Researcher: A tyrosine on one of the target's helices sits amid arginines and proline-rich loops. The target is a gammaproteobacterial IS110-like transposase N-terminal domain-containing protein: MNKHSMIFIGLDTHKEFHEVAYCEEQRGASPVHYGRVSSSKVSVKKLLRQFESKYPSATLHVVYEAGPCGYWIYRLITSLGHCCYVVAPSLIPKKPGERIKTDRRDALKLVKLLKSEDLTPIYVPEPEERRKTPREERHPL

The starting binder is a 93-residue helical miniprotein: NVEERLRRLYVRIFVVMDEATEAYEELMETGEGTVEQIRAYYRRKERRMRRIYRRLMRLARGDPAAEAQATAVLEALMNNVAYQVSELEAARQ

Predicted structure:
């Protein structure tokens, strides 16, 4: 049985759910569709615990495309001691002739690109540093 | 140095987003604010983010990777803002 040091996980994020894919780090391993999970914090935590149980020696490397859900997923994953990568749509590689609609959000594509190191994650500053920085305006009311 | 100055600007633009998110959560819970007030608040956030973005681009000038990174961050944050505005508007209808 091979010991895994890294597991790559991709999320295709939606308002109510996430499509999940993953890939083992071994050369030649292919991305696998895992399933769909509810978009809730509890469901994402449960998902990560399932991967931790299956791969107890591995660090989880989770990627998702920046979108409407913002950065709460990034905050959750990093708070649990895992690696997380947020990628802007404009930085996701496209092949010539590729249909834009079908390929940008595919969890399988994100996992493949993460594993091959073909993604450019955006920089997300540490939560502590952001909390220490004074707010200018809280909200309109 | 340039790298430290860039880092500080990234902290600032994300703090604007944190402010927007904190406001979003409170406004969704309370139901306060008209659509017009919400739009005005979020337009101020967008203007501030674009101001910080221009500073990022000036520091990143001549470094294509740094320029692409600044643009990608702005794109991501503007998408988040648009989502929050849309959800707040829907909640008032």
């Amino acid at each position: 049985m091979n010991k895994h040091s890294m597991i790559f996980i991709g999320l295709d994020t939606h308002k109510e759910f996430h499509e999940v894919a993953y890939c083992e780090e071994q050369r030649g391993a292919s991305p696998v569709h895992y399933g769909r999970v509810s978009s809730s914090k509890v469901s994402v935590k449960k998902l990560l615990r399932q991967f931790e149980s299956k791969y107890p020696s591995a660090t989880l490397h989770v990627v998702y495309e920046a979108g409407p859900c913002g950065y709460w997923i990034y905050r959750l994953i990093t708070s649990l001691g895992h690696c997380c990568y947020v990628v802007a749509p404009s930085l996701i590689p496209k092949k010539p002739g590729e249909r834009i609609k079908t390929d940008r959000r595919d969890a399988l594509k994100l996992v493949k690109l993460l594993k091959s190191e073909d993604l450019t994650p955006i920089y997300v500053p540490e939560p502590e540093e952001r909390r220490k920085t004074p707010r200018e305006e809280r909200h309109p009311l | 140095n340039v790298e430290e100055r860039l880092r500080r600007l990234y902290v600032r633009i994300f703090v604007v987003m944190d402010e927007a998110t904190e406001a979003y959560e409170e406004l969704m819970e309370t139901g306060e604010g008209t659509v017009e007030q919400i739009r005005a608040y979020y337009r101020r956030k967008e203007r501030r983010m674009r101001r910080i973005y221009r500073r990022l681009m000036r520091l990143a000038r001549g470094d294509p990777a740094a320029e692409a990174q600044a643009t990608a961050v702005l794109e991501a944050l503007m998408n988040n803002v648009a989502y929050q505005v849309s959800e707040l508007e829907a909640a008032r209808q």

Modeller: Every structure and binding effect here comes from computation, not measurement. Each round is compared with the incumbent, the best design so far.

Researcher: Changing binder Val11 to Ala, Phe14 to Val, Glu32 to Asp and Lys45 to Arg gives a better binder. Agree or disagree?

Modeller: Disagree; predicted binding is far worse, with no reliable pose. In helix 1, Val11 and Phe14 cover target Pro125, and the ring also meets Tyr71 and Val124. Shrinking both plausibly hollows out this hydrophobic patch.

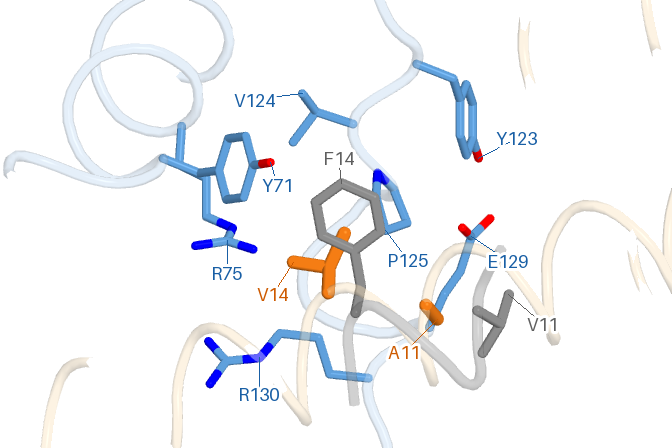
Phe14 to Val and Val11 to Ala near target Tyr71, Val124 and Pro125, with old side chains gray, new ones orange and target residues blue. The close-ups each come from a single predicted structure, whose polar contacts are dashed; a bond that most other predictions lack is treated as absent in the text.

Researcher: Glu19 to Met with Glu26 to Asp: stronger or weaker?

Modeller: Much weaker, as modelled, and no placement is trustworthy. Glu19 lies against target Arg135 and hydrogen-bonds to the Glu136 backbone, a bond methionine is ill suited to make. Glu26 only grazes target His139.

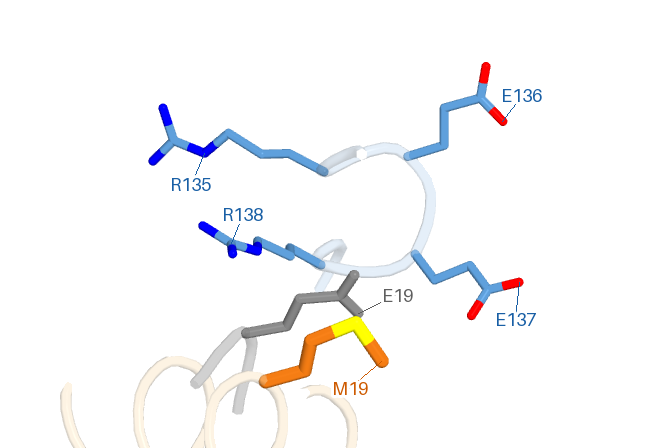
Glu19 to Met beside target Arg135 and Glu136.

Researcher: How would you describe the impact of Glu22 to Asp and Glu26 to Tyr?

Modeller: Positive, by prediction, so both are kept. Residue 22 moves its salt bridge from target Arg135 to Arg75, and the new ring rests on target Pro140. Binder Asp18 also gains bonds to target Tyr71 and Arg75.

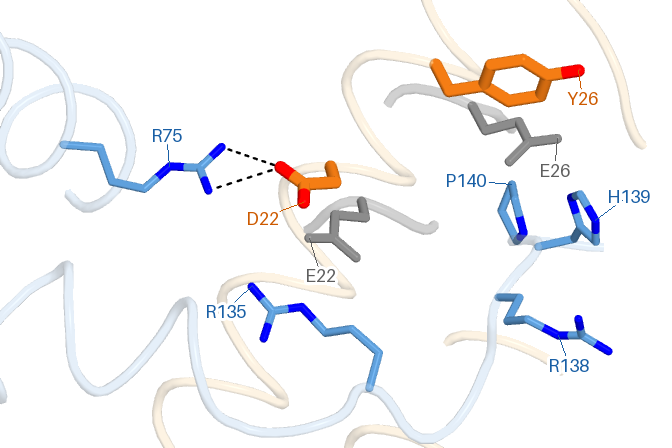
Glu22 to Asp and Glu26 to Tyr with target Arg75, Arg135 and Pro140.

Researcher: Would you agree that Phe14 to Trp with Thr21 to Leu binds better?

Modeller: Agree, the prediction improves, making this the incumbent. Trp14 reaches target Ile122 and hydrogen-bonds to the Tyr123 backbone, which phenylalanine's ring cannot do. Leu21 extends threonine's contact with target Arg75 to Tyr71 and Trp72. Either or both may help.

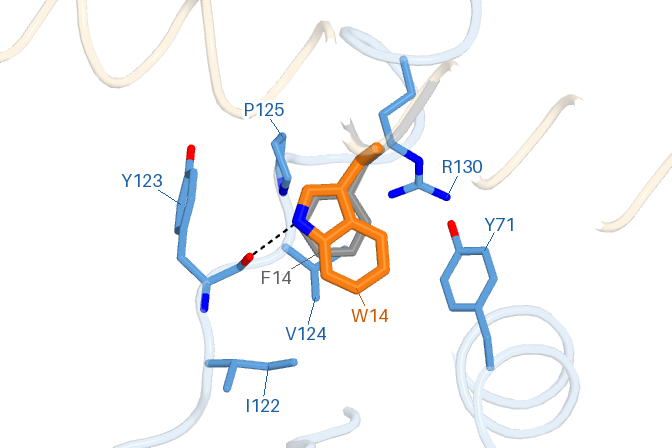
Phe14 to Trp among target Tyr71, Ile122, Tyr123 and Pro125.

Researcher: Stronger or weaker with Tyr10 to Ser, Asp18 to Glu, Glu25 to Gln and Ala76 to Ser?

Modeller: Far weaker in the prediction, with no dependable pose. Tyr10 leans on target Tyr123, Asp18 bridges Arg75 and Arg130, and Glu25 pairs with Lys41, while Ala76 contributes little contact. Losing a ring, lengthening one acid and neutralizing another could each hurt.

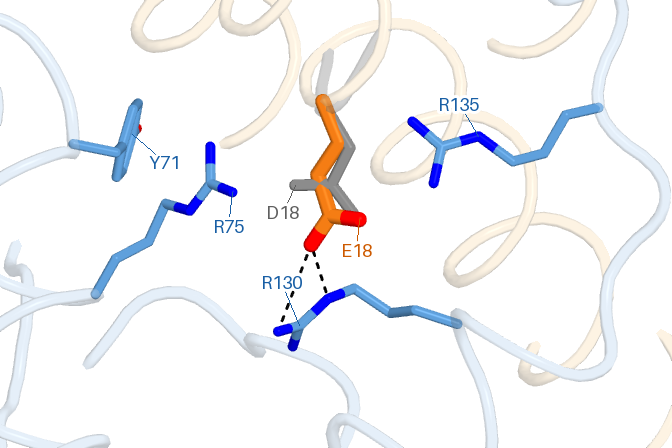
Asp18 to Glu near target Tyr71, Arg75 and Arg130.

Researcher: What is the impact of Tyr10 to Ile and Glu19 to Asn?

Modeller: Strongly negative, as computed. Ile10 still meets target Tyr123, but the shorter Asn19 loses Arg135 and the bond to the Glu136 backbone. That makes position 19 the likelier cause.

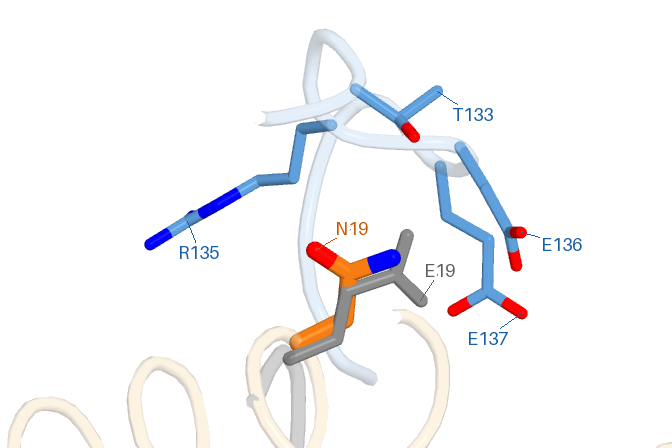
Glu19 to Asn near target Arg135 and Glu136.

Researcher: Suppose I claim that Asp22 to Glu with Tyr26 to Glu is an improvement.

Modeller: I disagree; predicted binding falls sharply. Glu22 swaps target Arg75 for Arg135, and Glu26 keeps Pro140 but loses the tyrosine's contact and hydrogen bond with His139. Binder Asp18 also lets go of target Tyr71. This reversal supports the earlier pair without separating its members.

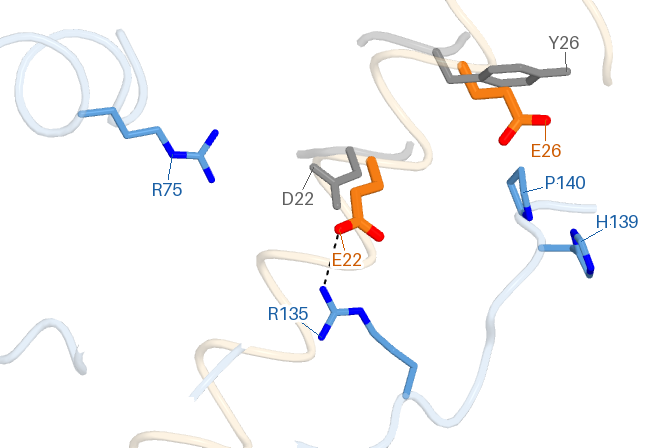
Asp22 to Glu and Tyr26 to Glu with target Arg75, Arg135, His139 and Pro140.

Researcher: Which word fits Glu19 to Lys with Glu32 to Trp, stronger or weaker?

Modeller: Weaker, by prediction. Trp32, in a binder loop, gains contact with target His139 and Leu141. But Lys19 loses the backbone bond, and binder Arg44 and Lys45 lose their salt bridges to target Glu137. Glutamate's hydrogen bond at 19 seems worth having despite the acid nearby.

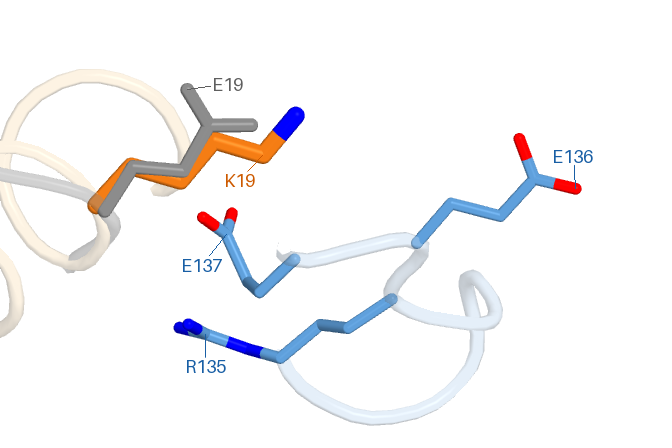
Glu19 to Lys near target Arg135, Glu136 and Glu137.

Researcher: How do Val15 to Ala and Val73 to Ala affect binding?

Modeller: Very negatively, the model suggests. Val15 touches target Arg130, Thr133 and Arg135, whereas alanine reaches only Thr133. Valine probably fills space against the arginines' nonpolar stems. Residue 73, in helix 3, only brushes the target either way.

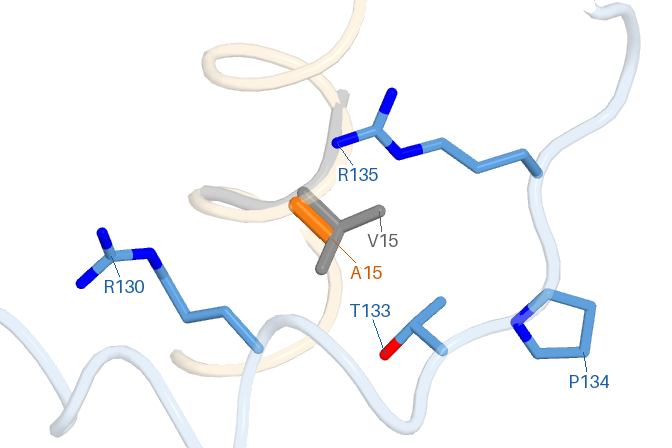
Val15 to Ala beside target Arg130, Thr133 and Arg135.

Researcher: Met17 to Asn with Gln37 to Thr binds better. Agree or disagree?

Modeller: Disagree; it is expected to bind far worse. Met17 lies on target Tyr71 and Gln37, in helix 2, on Leu141. Both replacements barely reach those partners, so they are probably too short.

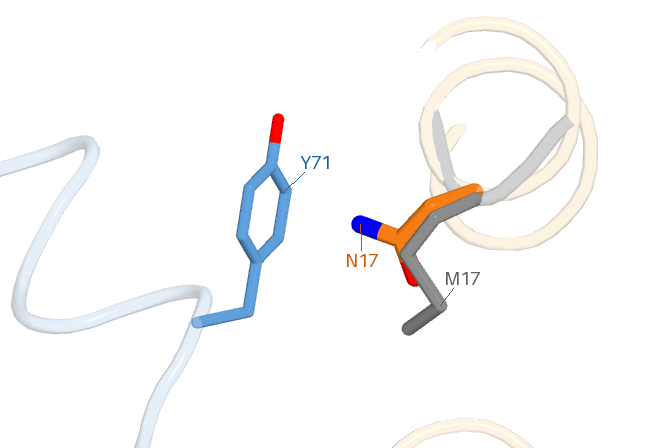
Met17 to Asn beside target Tyr71.

Researcher: Stronger or weaker for Glu25 to Asp and Lys45 to Arg?

Modeller: Weaker, as modelled. Arg45 preserves lysine's salt bridge to target Glu137, but Asp25 loses the one to target Lys41. The right charge apparently needs enough reach too.

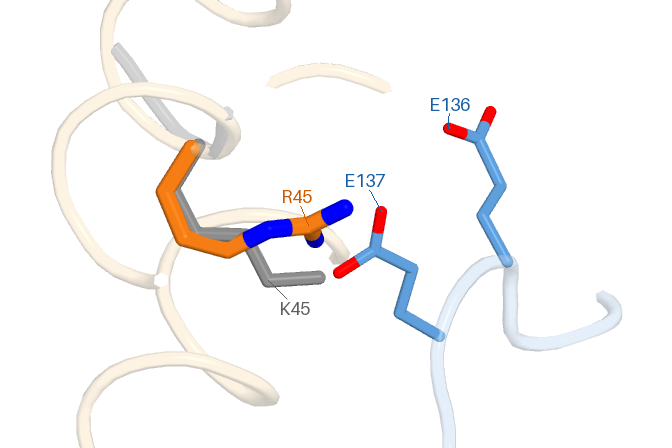
Lys45 to Arg near target Glu136 and Glu137.

Researcher: And the impact of Glu32 to Arg with Gln69 to Phe?

Modeller: Severely negative in the prediction, leaving no credible pose. Glu32 is peripheral, but Gln69, in helix 3, hydrogen-bonds to the backbone of target Pro121 and Tyr123. Phenylalanine cannot replace that amide and may crowd the spot.

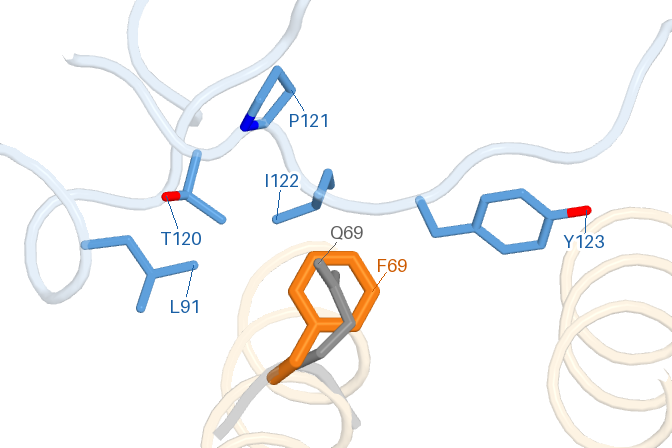
Gln69 to Phe, laid onto the earlier design's pose, near target Pro121, Ile122 and Tyr123.

Researcher: Do you agree that Arg7 to Phe, Met17 to Lys, Glu25 to Lys and Val73 to Ala improve binding?

Modeller: No; computed binding is much worse and the pose is uncertain. The changes remove Arg7's pairing with target Glu129, put a charge by Tyr71, and turn Lys41's partner into a like charge. No single one can be blamed.

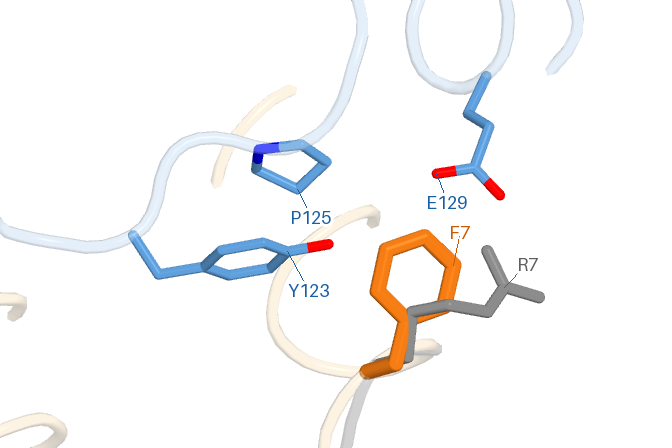
Arg7 to Phe, laid onto the earlier design's pose, near target Tyr123 and Glu129.

Researcher: Val2 to Thr, Arg48 to Ser, Ala76 to Val and Asn80 to Gln: stronger or weaker?

Modeller: Stronger, by prediction, and all four enter the incumbent. Asn80 bonds only to the backbone of target Pro68, while the longer Gln80 adds Gly67, Cys69 and Tyr71. Val76 fills in against target Ala66 and Ile122. Ser48 trades a salt bridge with target Glu136 for a hydrogen bond, and residue 2 has no lasting contact. The closer fit of helix 3 is a plausible cause.

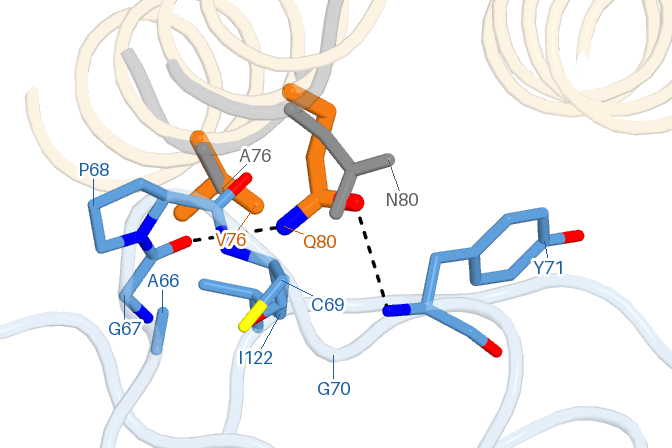
Asn80 to Gln and Ala76 to Val with target Ala66, Gly67, Pro68, Cys69, Tyr71 and Ile122.

Researcher: How would you describe Arg7 to Lys, Tyr26 to His, Tyr41 to Phe and Gln69 to Leu?

Modeller: Negative, most likely, going by the model. Phe41 keeps its hold on target Glu137 and Pro140, and Arg7 has little contact to lose by now. But His26 gives up target His139 and Leu69 loses both backbone bonds, which may explain the drop.

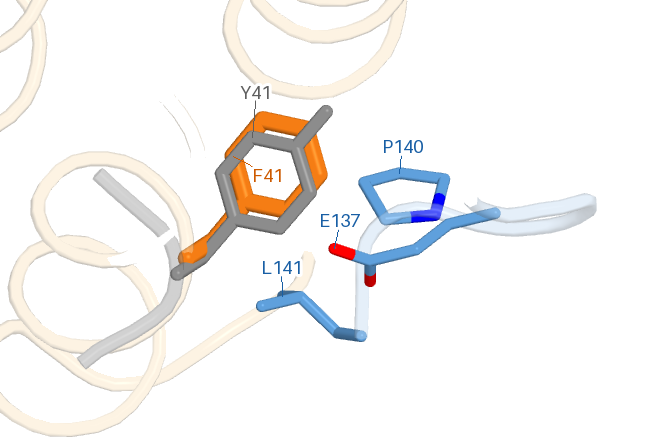
Tyr41 to Phe beside target Glu137 and Pro140.

Researcher: Asp18 to His with Ile38 to Leu makes a better binder. Agree?

Modeller: Disagree; predicted binding is far worse. His18 loses the salt bridges to target Arg75 and Arg130 and the hydrogen bond to Tyr71, as might be expected without a negative charge. Residue 38 loses only a glancing contact with target Leu141.

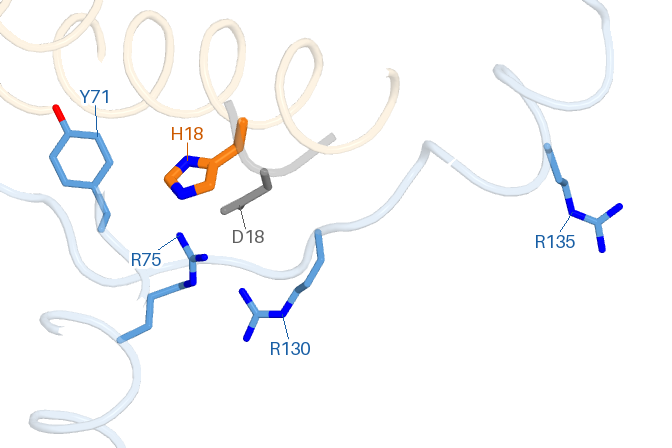
Asp18 to His among target Tyr71, Arg75 and Arg130.

Researcher: Which design comes out best overall?

Modeller: The one carrying Thr2, Trp14, Leu21, Asp22, Tyr26, Ser48, Val76 and Gln80. Its modelled interface is confident, and it is predicted to bind far better than the start: NTEERLRRLYVRIWVVMDEALDAYEYLMETGEGTVEQIRAYYRRKERSMRRIYRRLMRLARGDPAAEAQATAVLEVLMNQVAYQVSELEAARQ

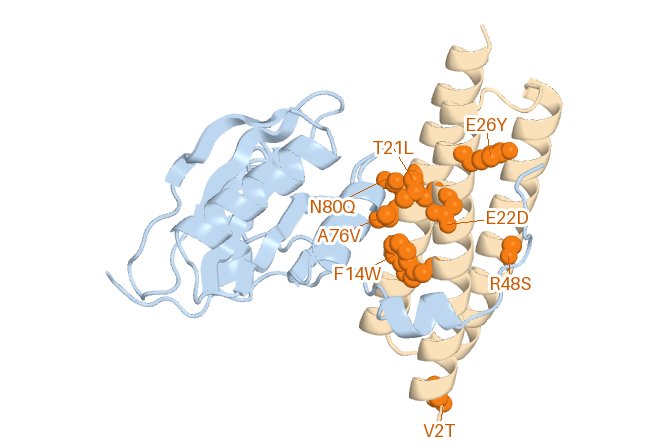
The final complex, with the target pale blue, the binder pale orange and side chains that differ from the start as orange spheres.

Researcher: What does this target want from a binder?

Modeller: Since changes come in groups, each position's role is an inference. The predictions favor hydrophobic bulk along binder helix 1: Trp14, Met17 and Leu21 around target Tyr71, with Val11 and Val15 alongside and Tyr26 against His139 and Pro140. They favor Asp18 and Asp22 facing the target's arginines, Glu25 reaching its Lys41, and positive residues at 44 and 45 facing its Glu137. Exposed target backbone suits binder Glu19, Gln69 and Gln80, and Val76 fits the nonpolar spot at target Ala66 and Ile122. They disfavor shrinking the hydrophobic side chains, altering the charge or reach of those acids, and replacing backbone hydrogen bonds with purely hydrophobic groups.